Interviewer: The target is a DUF559 domain-containing protein: MGEVVLATHLRACKIGFEQEYKFHPERKWRADFLIKGSKILIEVEGGIWSGGRHTRGKGYLGDMEKYNSAAMMGFTVLRFSTEQVKSGMALKQIELLIKGK

The starting antibody Fv, numbered sequentially along each chain, is: VH: EVQLVQSGAEVKKPGESLKISCKGSGYTSTSVFIGWVRQMPGKGLEWMGIILINGGVTRYSPSFQGQVTISADKSITTAYLQWSSLKASDTAMYYCARIYYGIYYDYWGQGTLVTVSS VL: DIVMTQTPLSSPVTLGQPASISCRSSQSVLGDDGRQDLSWLQQRPGQPPRLLIYDASNRFSGVPDRFSGSGAGTDFTLKISRVEAEDVGVYYCMQVLELPATFGGGTKVEIK

This is the structural model for those sequences.
């Protein structure tokens, strides 16, 4: 599971995080990770190919509403595939964003 | 069998460059960090930094930031420790050690003795 | 940086008798995940360090059960229930709560 791999990467680099973070006061939306001390949310998504589910239908529209709402609340949302987590690219981009502040 | 095999001992002069290696085997590289640890003659252990083998993200001890470069080649599961200009005070034993899925420094290399003298 | 202080500096022990090594950290090593981020390493003469105990009390694979770790927060203990000749060496505690990771000064165990 890409979430487990990313958690081990973040822990090893001592980047503080919360998992399954509830970012909205009224909706049941949760991000896979919040980087502590920041407004950075991280989502790890299953494989790059999802069979079109996320590009069509209500799941796709619901995801768009969730991410737009996070942006309107001032969060920066990073989304990574499991492959991007395993390759180390996700950790690299998270570190660059944190250092760039 | 998990193994970390380091490159052989080095005898160098001040001002010379050096790159030593730590090659891992017996595991997958998905969540592998390699840490480097210095042990000066007759002294204890000093943490130098870590690198994620996949992707190359590094963290350095403030004491070693700018003094060494840590790098990796994931295709051969190898981490490197490199000096651009060695000093006599770099004379030490250098160990690599693995962090794997939340178990910190579980396997260690045999060490690489670096001797820097004029 | 978290300072790790070990006592004693040297522990001469009669074969078959227990040994006990203390490690104190300058601040708690309890992580947000509930783990005590404290490890114990053994370095036999002329050899690299070897992991004995992680998370304060968990024996690593292949480590004999005569080694045990205990403690929480800032105070930790490594015990060897019956010292054998092969246990001669220097023992280090190590915190892995934050970067840089830091080590105790070491405790030399030797047979008297």
């Amino acid at each position: 599971m890409g979430e487990v791999v990313l958690a081990t990467h973040l822990r090893a680099c001592k980047i503080g995080f919360e998992q399954e973070y509830k970012f909205h006061p009224e909706r049941k939306w949760r991000a896979d990770f919040l980087i502590k001390g920041s407004k950075i949310l991280i989502e790890v998504e299953g494989g790059i190919w999802s069979g079109g589910r996320h590009t069509r239908g209500k799941g796709y529209l619901g995801d768009m509403e969730k991410y737009n709402s996070a942006a309107m609340m001032g969060f920066t949302v990073l989304r990574f595939s499991t492959e991007q987590v395993k390759s180390g690219m996700a950790l690299k981009q998270i570190e660059l964003l944190i250092k760039g502040k | 069998e998990v193994q970390l095999v380091q490159s052989g001992a080095e005898v160098k002069k001040p001002g010379e460059s050096l790159k030593i290696s730590c090659k891992g085997s017996g595991y997958t590289s998905t969540s592998v960090f390699i840490g480097w640890v210095r042990q000066m003659p007759g002294k204890g252990l000093e943490w130098m930094g870590i690198i994620l083998i996949n992707g190359g993200v590094t963290r350095y001890s403030p004491s070693f930031q700018g003094q060494v470069t840590i790098s990796a080649d994931k295709s051969i599961t190898t981490a490197y420790l490199q000096w651009s200009s060695l000093k006599a005070s770099d004379t030490a034993m250098y160990y690599c050690a693995r962090i794997y899925y939340g178990i910190y420094y579980d396997y260690w290399g045999q060490g690489t003795l670096v001797t820097v003298s004029s | 940086d978290i300072v790790m202080t070990q006592t004693p500096l040297s522990s001469p022990v009669t074969l078959g008798q227990p040994a006990s090594i203390s490690c104190r950290s300058s601040q708690s090593v309890l992580g947000d995940d509930g783990r005590q981020d404290l490890s114990w390493l053994q370095q036999r003469p002329g050899q690299p360090p070897r992991l004995l105990i992680y998370d304060a009390s968990n024996r690593f694979s292949g480590v004999p059960d005569r080694f045990s770790g205990s403690g929480a927060g800032t105070d930790f203990t490594l015990k060897i229930s019956r010292v054998e000749a092969e246990d001669v060496g220097v023992y280090y505690c190590m915190q892995v709560l934050e970067l840089p990771a830091t080590f105790g000064g070491g405790t030399k165990v030797e047979i008297k």

Designer: All structures and changes in binding here are predictions, not measurements.

Interviewer: What happens with light D to W at position 32 and E to Q at position 98?

Designer: The design scores below the start. Light W32 trades a salt bridge with target K36 for packing against target R11, G16, F17 and K36, plus a hydrogen bond to F17's backbone. Light 98 grazes target K14 either way. Elsewhere, contacts shift, and heavy L52 and G55 lose target L91 and S87 respectively. The losses may outweigh the gains.

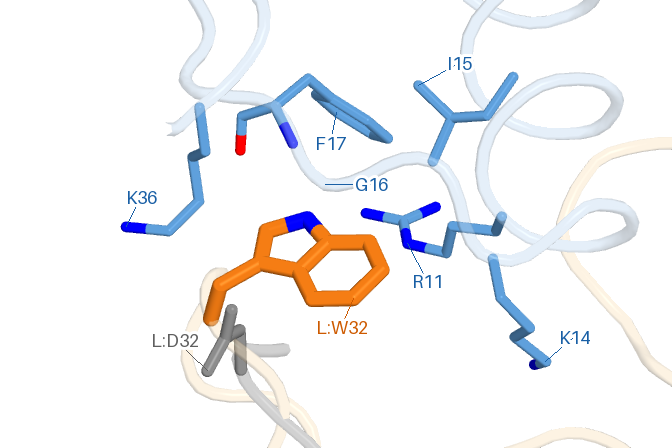
Light D to W at position 32 near target F17 and K36, with the old side chain gray, the new orange and the target blue. Only one of the repeated predictions is pictured each time, with dashes for its possible hydrogen bonds; the text goes by what most predictions agree on, which may be fewer bonds.

Interviewer: And heavy G to L at position 55, with light D to E at position 33?

Designer: Predicted binding is far weaker. Originally, heavy G55 and target S87 hydrogen-bond through their backbones, while light D33 pairs with target R11. No reliable structure emerges to show what changes.

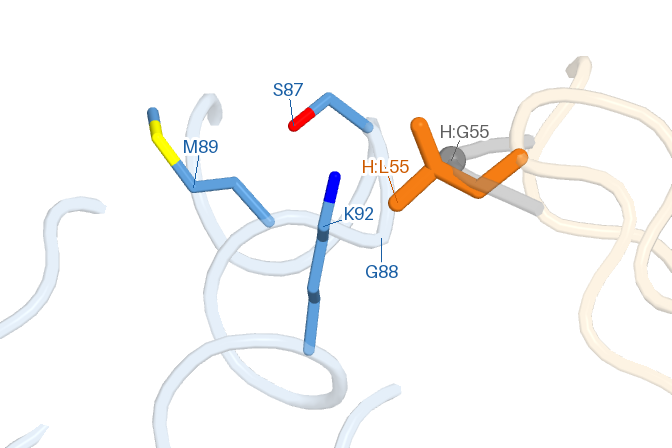
Heavy G to L at position 55, near target S87 and K92.

Interviewer: What about L to F at both heavy position 52 and light position 99?

Designer: That scores far below the start. Heavy L52 rests against target H9 and L91, and light L99 against target C13 and K14. Rigid rings may not fit, though the mutant's placement is uncertain.

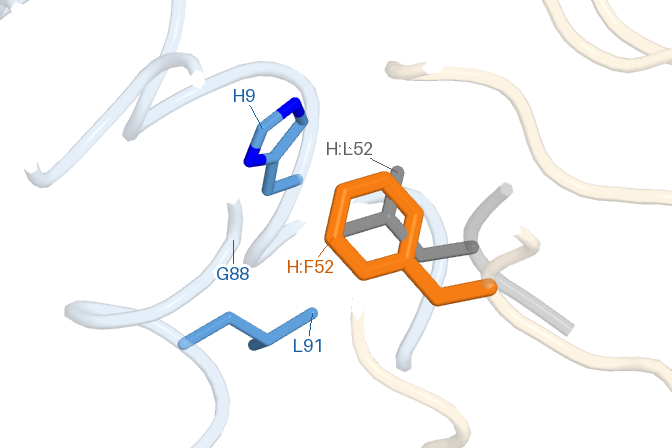
Heavy L to F at position 52, near target H9 and L91.

Interviewer: Heavy G to M at position 55, alone?

Designer: The predicted effect is strongly negative, with no dependable binding geometry. Glycine lets the backbone approach target S87 closely, probably leaving too little room for a long side chain.

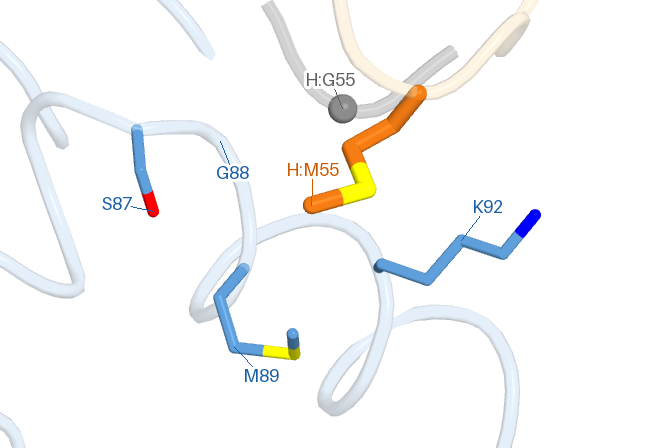
Heavy G to M at position 55, near target S87 and G88.

Interviewer: How about heavy Y to F at position 101 and Y to T at position 104?

Designer: It is predicted to bind far more weakly. Heavy Y101 touches target V5, while heavy Y104 touches target A12 and hydrogen-bonds to target K14 and R11's backbone. Threonine may lack that reach, but the complex is uncertain and neither mutation is isolated.

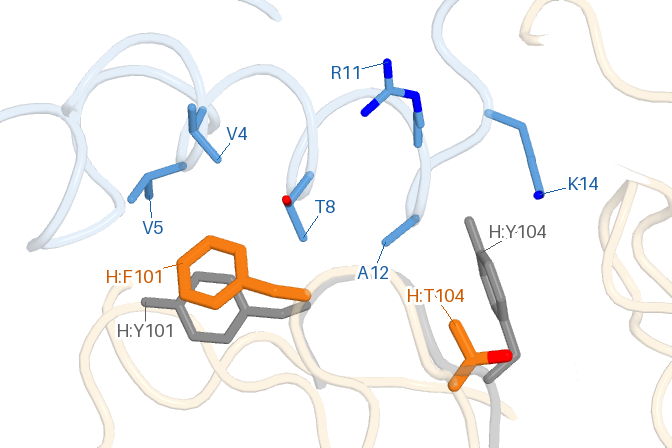
Heavy Y to F at position 101 and Y to T at position 104, near target V5 and K14.

Interviewer: And heavy I to L at position 99, with Y to N at position 101?

Designer: This scores above the start and becomes the running best. Heavy L99 meets target A12, where isoleucine has no steady contact. Heavy 101 exchanges packing against target V5 for a backbone hydrogen bond to target R11. Together these may offset heavy Y104 losing target A12 and K14, and heavy L52 losing target L91.

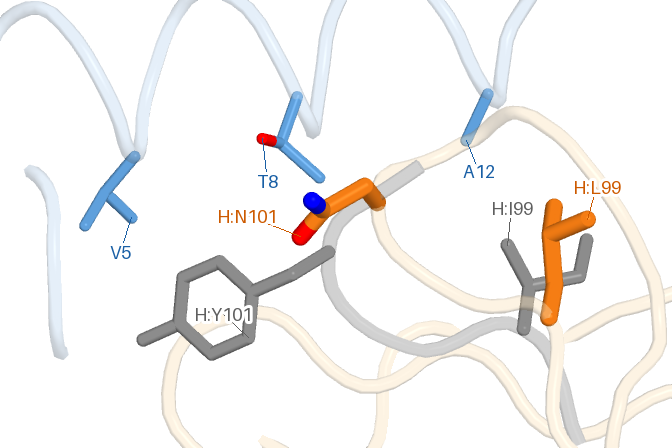
Heavy I to L at position 99 and Y to N at position 101, near target V5 and A12.

Interviewer: From there, heavy V to L at position 57 and light V to Y at position 96?

Designer: The design falls far below the running best. Heavy V57 lies against target L91 and K92, and light V96's backbone bonds to target K14. Either larger residue could crowd its site, but no trustworthy structure shows this.

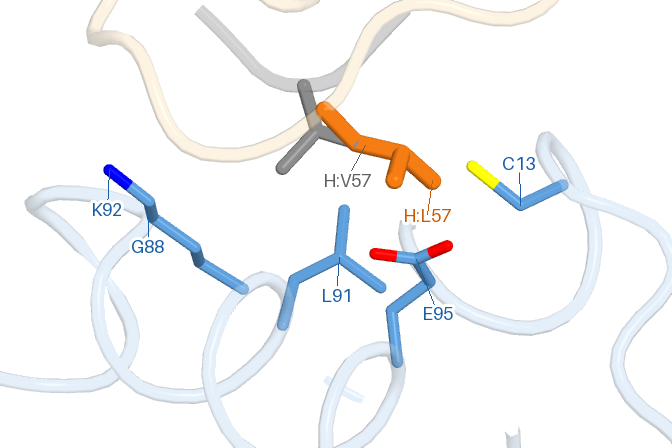
Heavy V to L at position 57, near target L91 and K92.

Interviewer: What about heavy N to L at position 101 and light V to L at position 96?

Designer: Predicted binding is about the same, so neither is kept. Their hydrogen bonds to target R11 and K14 persist, plausibly because both use the binder's backbone. Heavy T30 loses target H9 and K86.

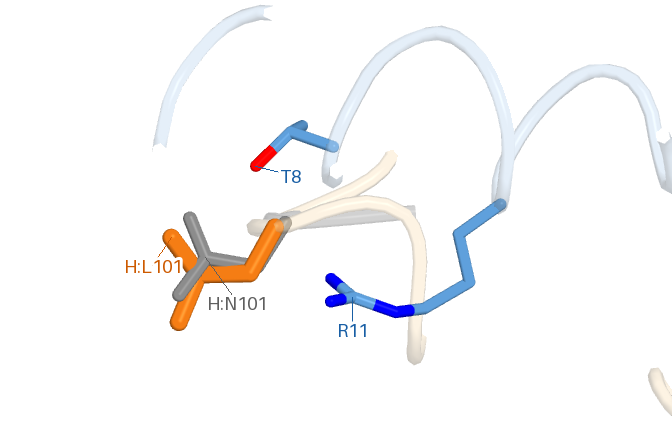
Heavy N to L at position 101, near target T8 and R11.

Interviewer: Heavy G to D at position 55?

Designer: It is predicted to bind much more weakly, and cannot be placed reliably. In the running best, this glycine's backbone bonds to both target S87 and K92. Aspartate could complement that lysine's charge, but probably fits poorly.

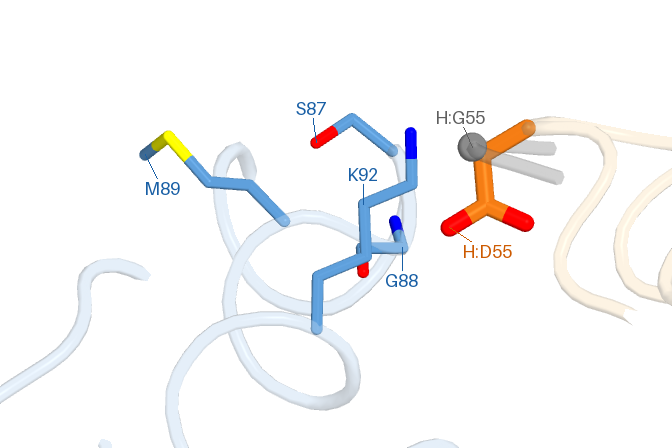
Heavy G to D at position 55, near target S87 and K92.

Interviewer: Light D to Y at position 37?

Designer: It is predicted to bind more tightly and becomes the running best. Aspartate has no lasting target contact, whereas tyrosine lies against target R11. An aromatic ring offers arginine a broad packing surface, which likely explains the gain.

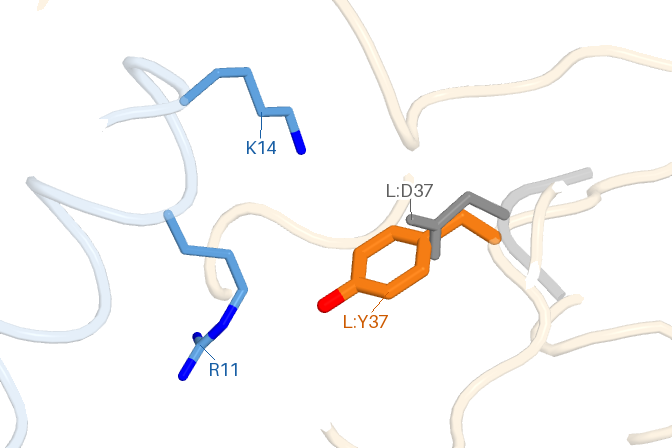
Light D to Y at position 37, near target R11 and K14.

Interviewer: And heavy L to T at position 99, with G to D at position 102?

Designer: The predicted effect is strongly negative, and the arrangement unclear. Threonine may lose leucine's packing with target A12, while aspartate adds bulk and charge where glycine skims target T8, R11, A12 and K14.

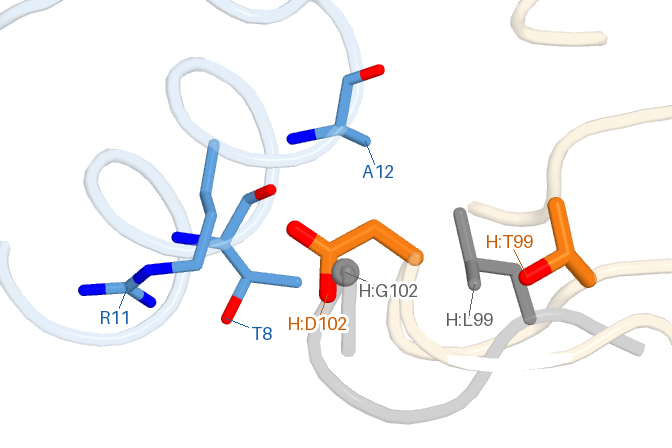
Heavy L to T at position 99 and G to D at position 102, near target R11 and A12.

Interviewer: What does heavy N to D at position 101 do?

Designer: It scores about level with the running best and is not kept. Aspartate retains the backbone bond to target R11, adding a salt bridge there and a hydrogen bond to target T8. These contacts don't explain the flat result.

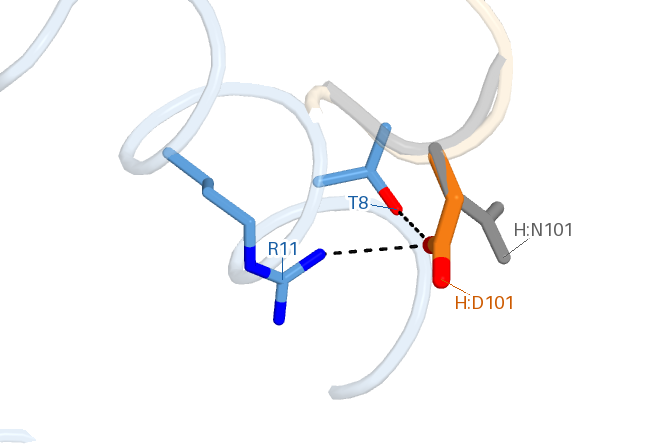
Heavy N to D at position 101, near target T8 and R11.

Interviewer: Heavy G to E at position 102?

Designer: Predicted binding is far weaker, with no convincing complex. Although target R11 offers an opposite charge, the space beside target T8 and A12 is probably too tight for glutamate.

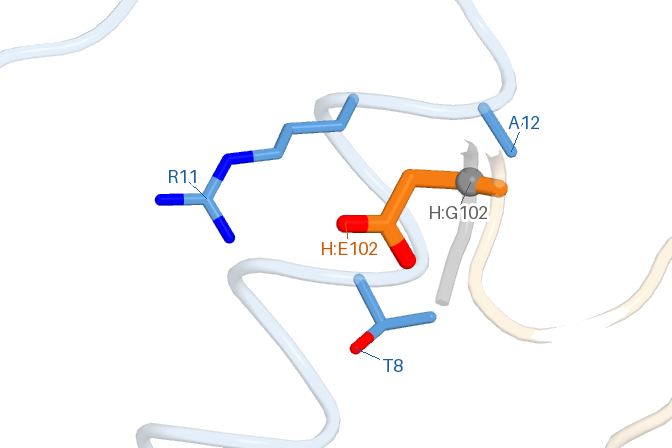
Heavy G to E at position 102, near target T8, R11 and A12.

Interviewer: How about light L to I at position 99?

Designer: The predicted effect is neutral, so leucine stays. Isoleucine keeps the packing against target K14 and adds target C13, suggesting these equally sized hydrophobic residues serve similarly.

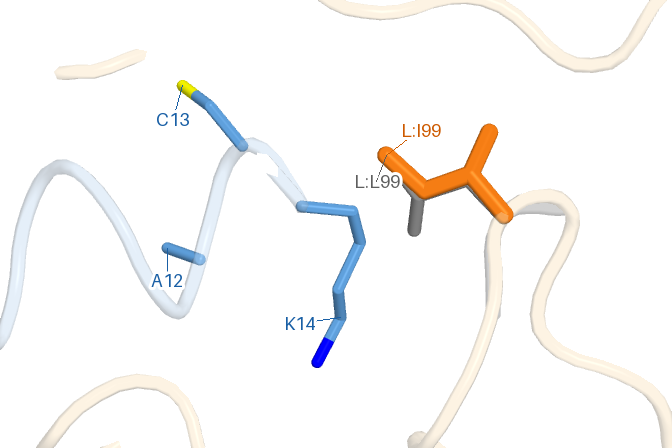
Light L to I at position 99, near target C13 and K14.

Interviewer: And heavy V to R at position 57?

Designer: That scores below the running best. Arginine still touches target L91 and K92 and adds a salt bridge to target E95, while heavy S31 gains a bond to target H9. However, heavy G55 loses its bond to target K92, so the longer side chain may disturb the loop's fit.

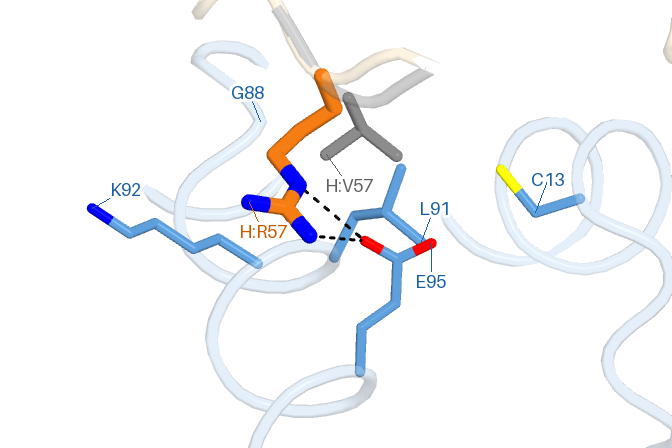
Heavy V to R at position 57, near target K92 and E95.

Interviewer: Heavy G to A at position 55, with N to D at position 101?

Designer: Predicted binding barely changes, and neither is kept. Alanine replaces glycine's backbone bonds with packing against target G88 and K92, and aspartate hydrogen-bonds to target T8 and R11. Other hydrogen bonds appear, but light R35 nears the like-charged target R11. A methyl group seems tolerable at heavy 55, at least in this pairing.

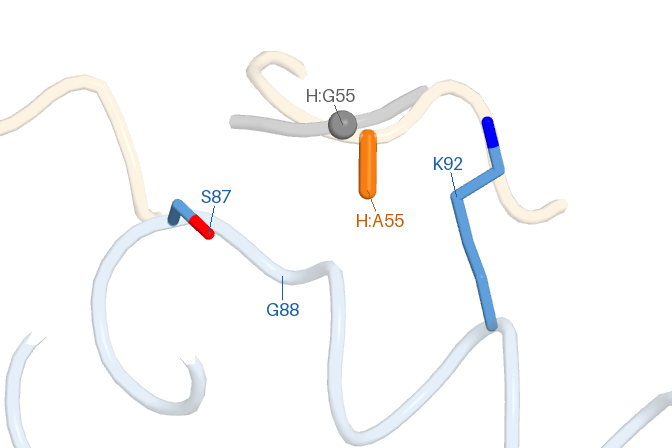
Heavy G to A at position 55, near target G88 and K92.

Interviewer: What about heavy R to I at position 59 and light L to E at position 99?

Designer: The predicted effect is negative. Heavy I59 still touches target C13 but loses the bond to its backbone and the salt bridge with target E95. Light E99 stays against target K14, while heavy N54 loses packing with target S87. Arginine's polar contacts may matter, though neither mutation is isolated.

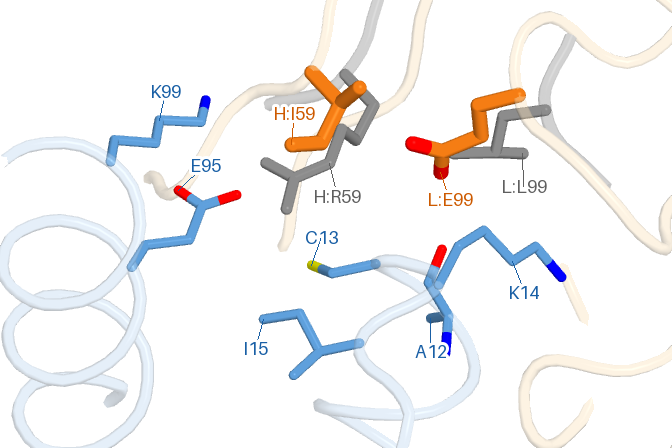
Heavy R to I at position 59 and light L to E at position 99, near target C13, K14 and E95.

Interviewer: Which design is best overall?

Designer: The one carrying heavy L99, heavy N101 and light Y37: VH: EVQLVQSGAEVKKPGESLKISCKGSGYTSTSVFIGWVRQMPGKGLEWMGIILINGGVTRYSPSFQGQVTISADKSITTAYLQWSSLKASDTAMYYCARLYNGIYYDYWGQGTLVTVSS VL: DIVMTQTPLSSPVTLGQPASISCRSSQSVLGDDGRQYLSWLQQRPGQPPRLLIYDASNRFSGVPDRFSGSGAGTDFTLKISRVEAEDVGVYYCMQVLELPATFGGGTKVEIK

It scores far above the start, with a moderately confident predicted interface.

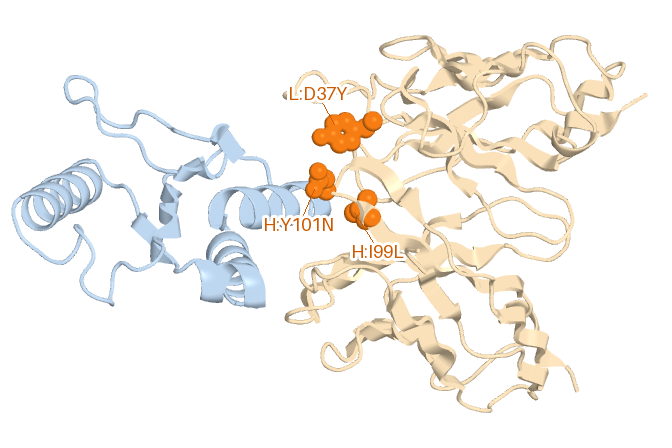
The final complex, with the target pale blue, the binder pale orange and mutated side chains as orange spheres.

Interviewer: What does this target want from a binder?

Designer: The predictions favor an aromatic ring at light 37 against target R11, and heavy L99 against target A12, paired with N101. Heavy 101 and light 96 bond through their backbones and tolerate some variation.

The favored interface also keeps hydrophobic packing: heavy F33 and L52 at target H9, heavy V57 at target L91, and leucine or isoleucine at light 99 beside target K14. Heavy N54 bonds to target K86's backbone, while heavy R59 and light D32 complement target E95 and K36.

The predictions argue against anything larger than alanine at heavy 55, acidic replacements for heavy G102, and extra bulk at heavy 57. Close fit appears to count for more than additional salt bridges.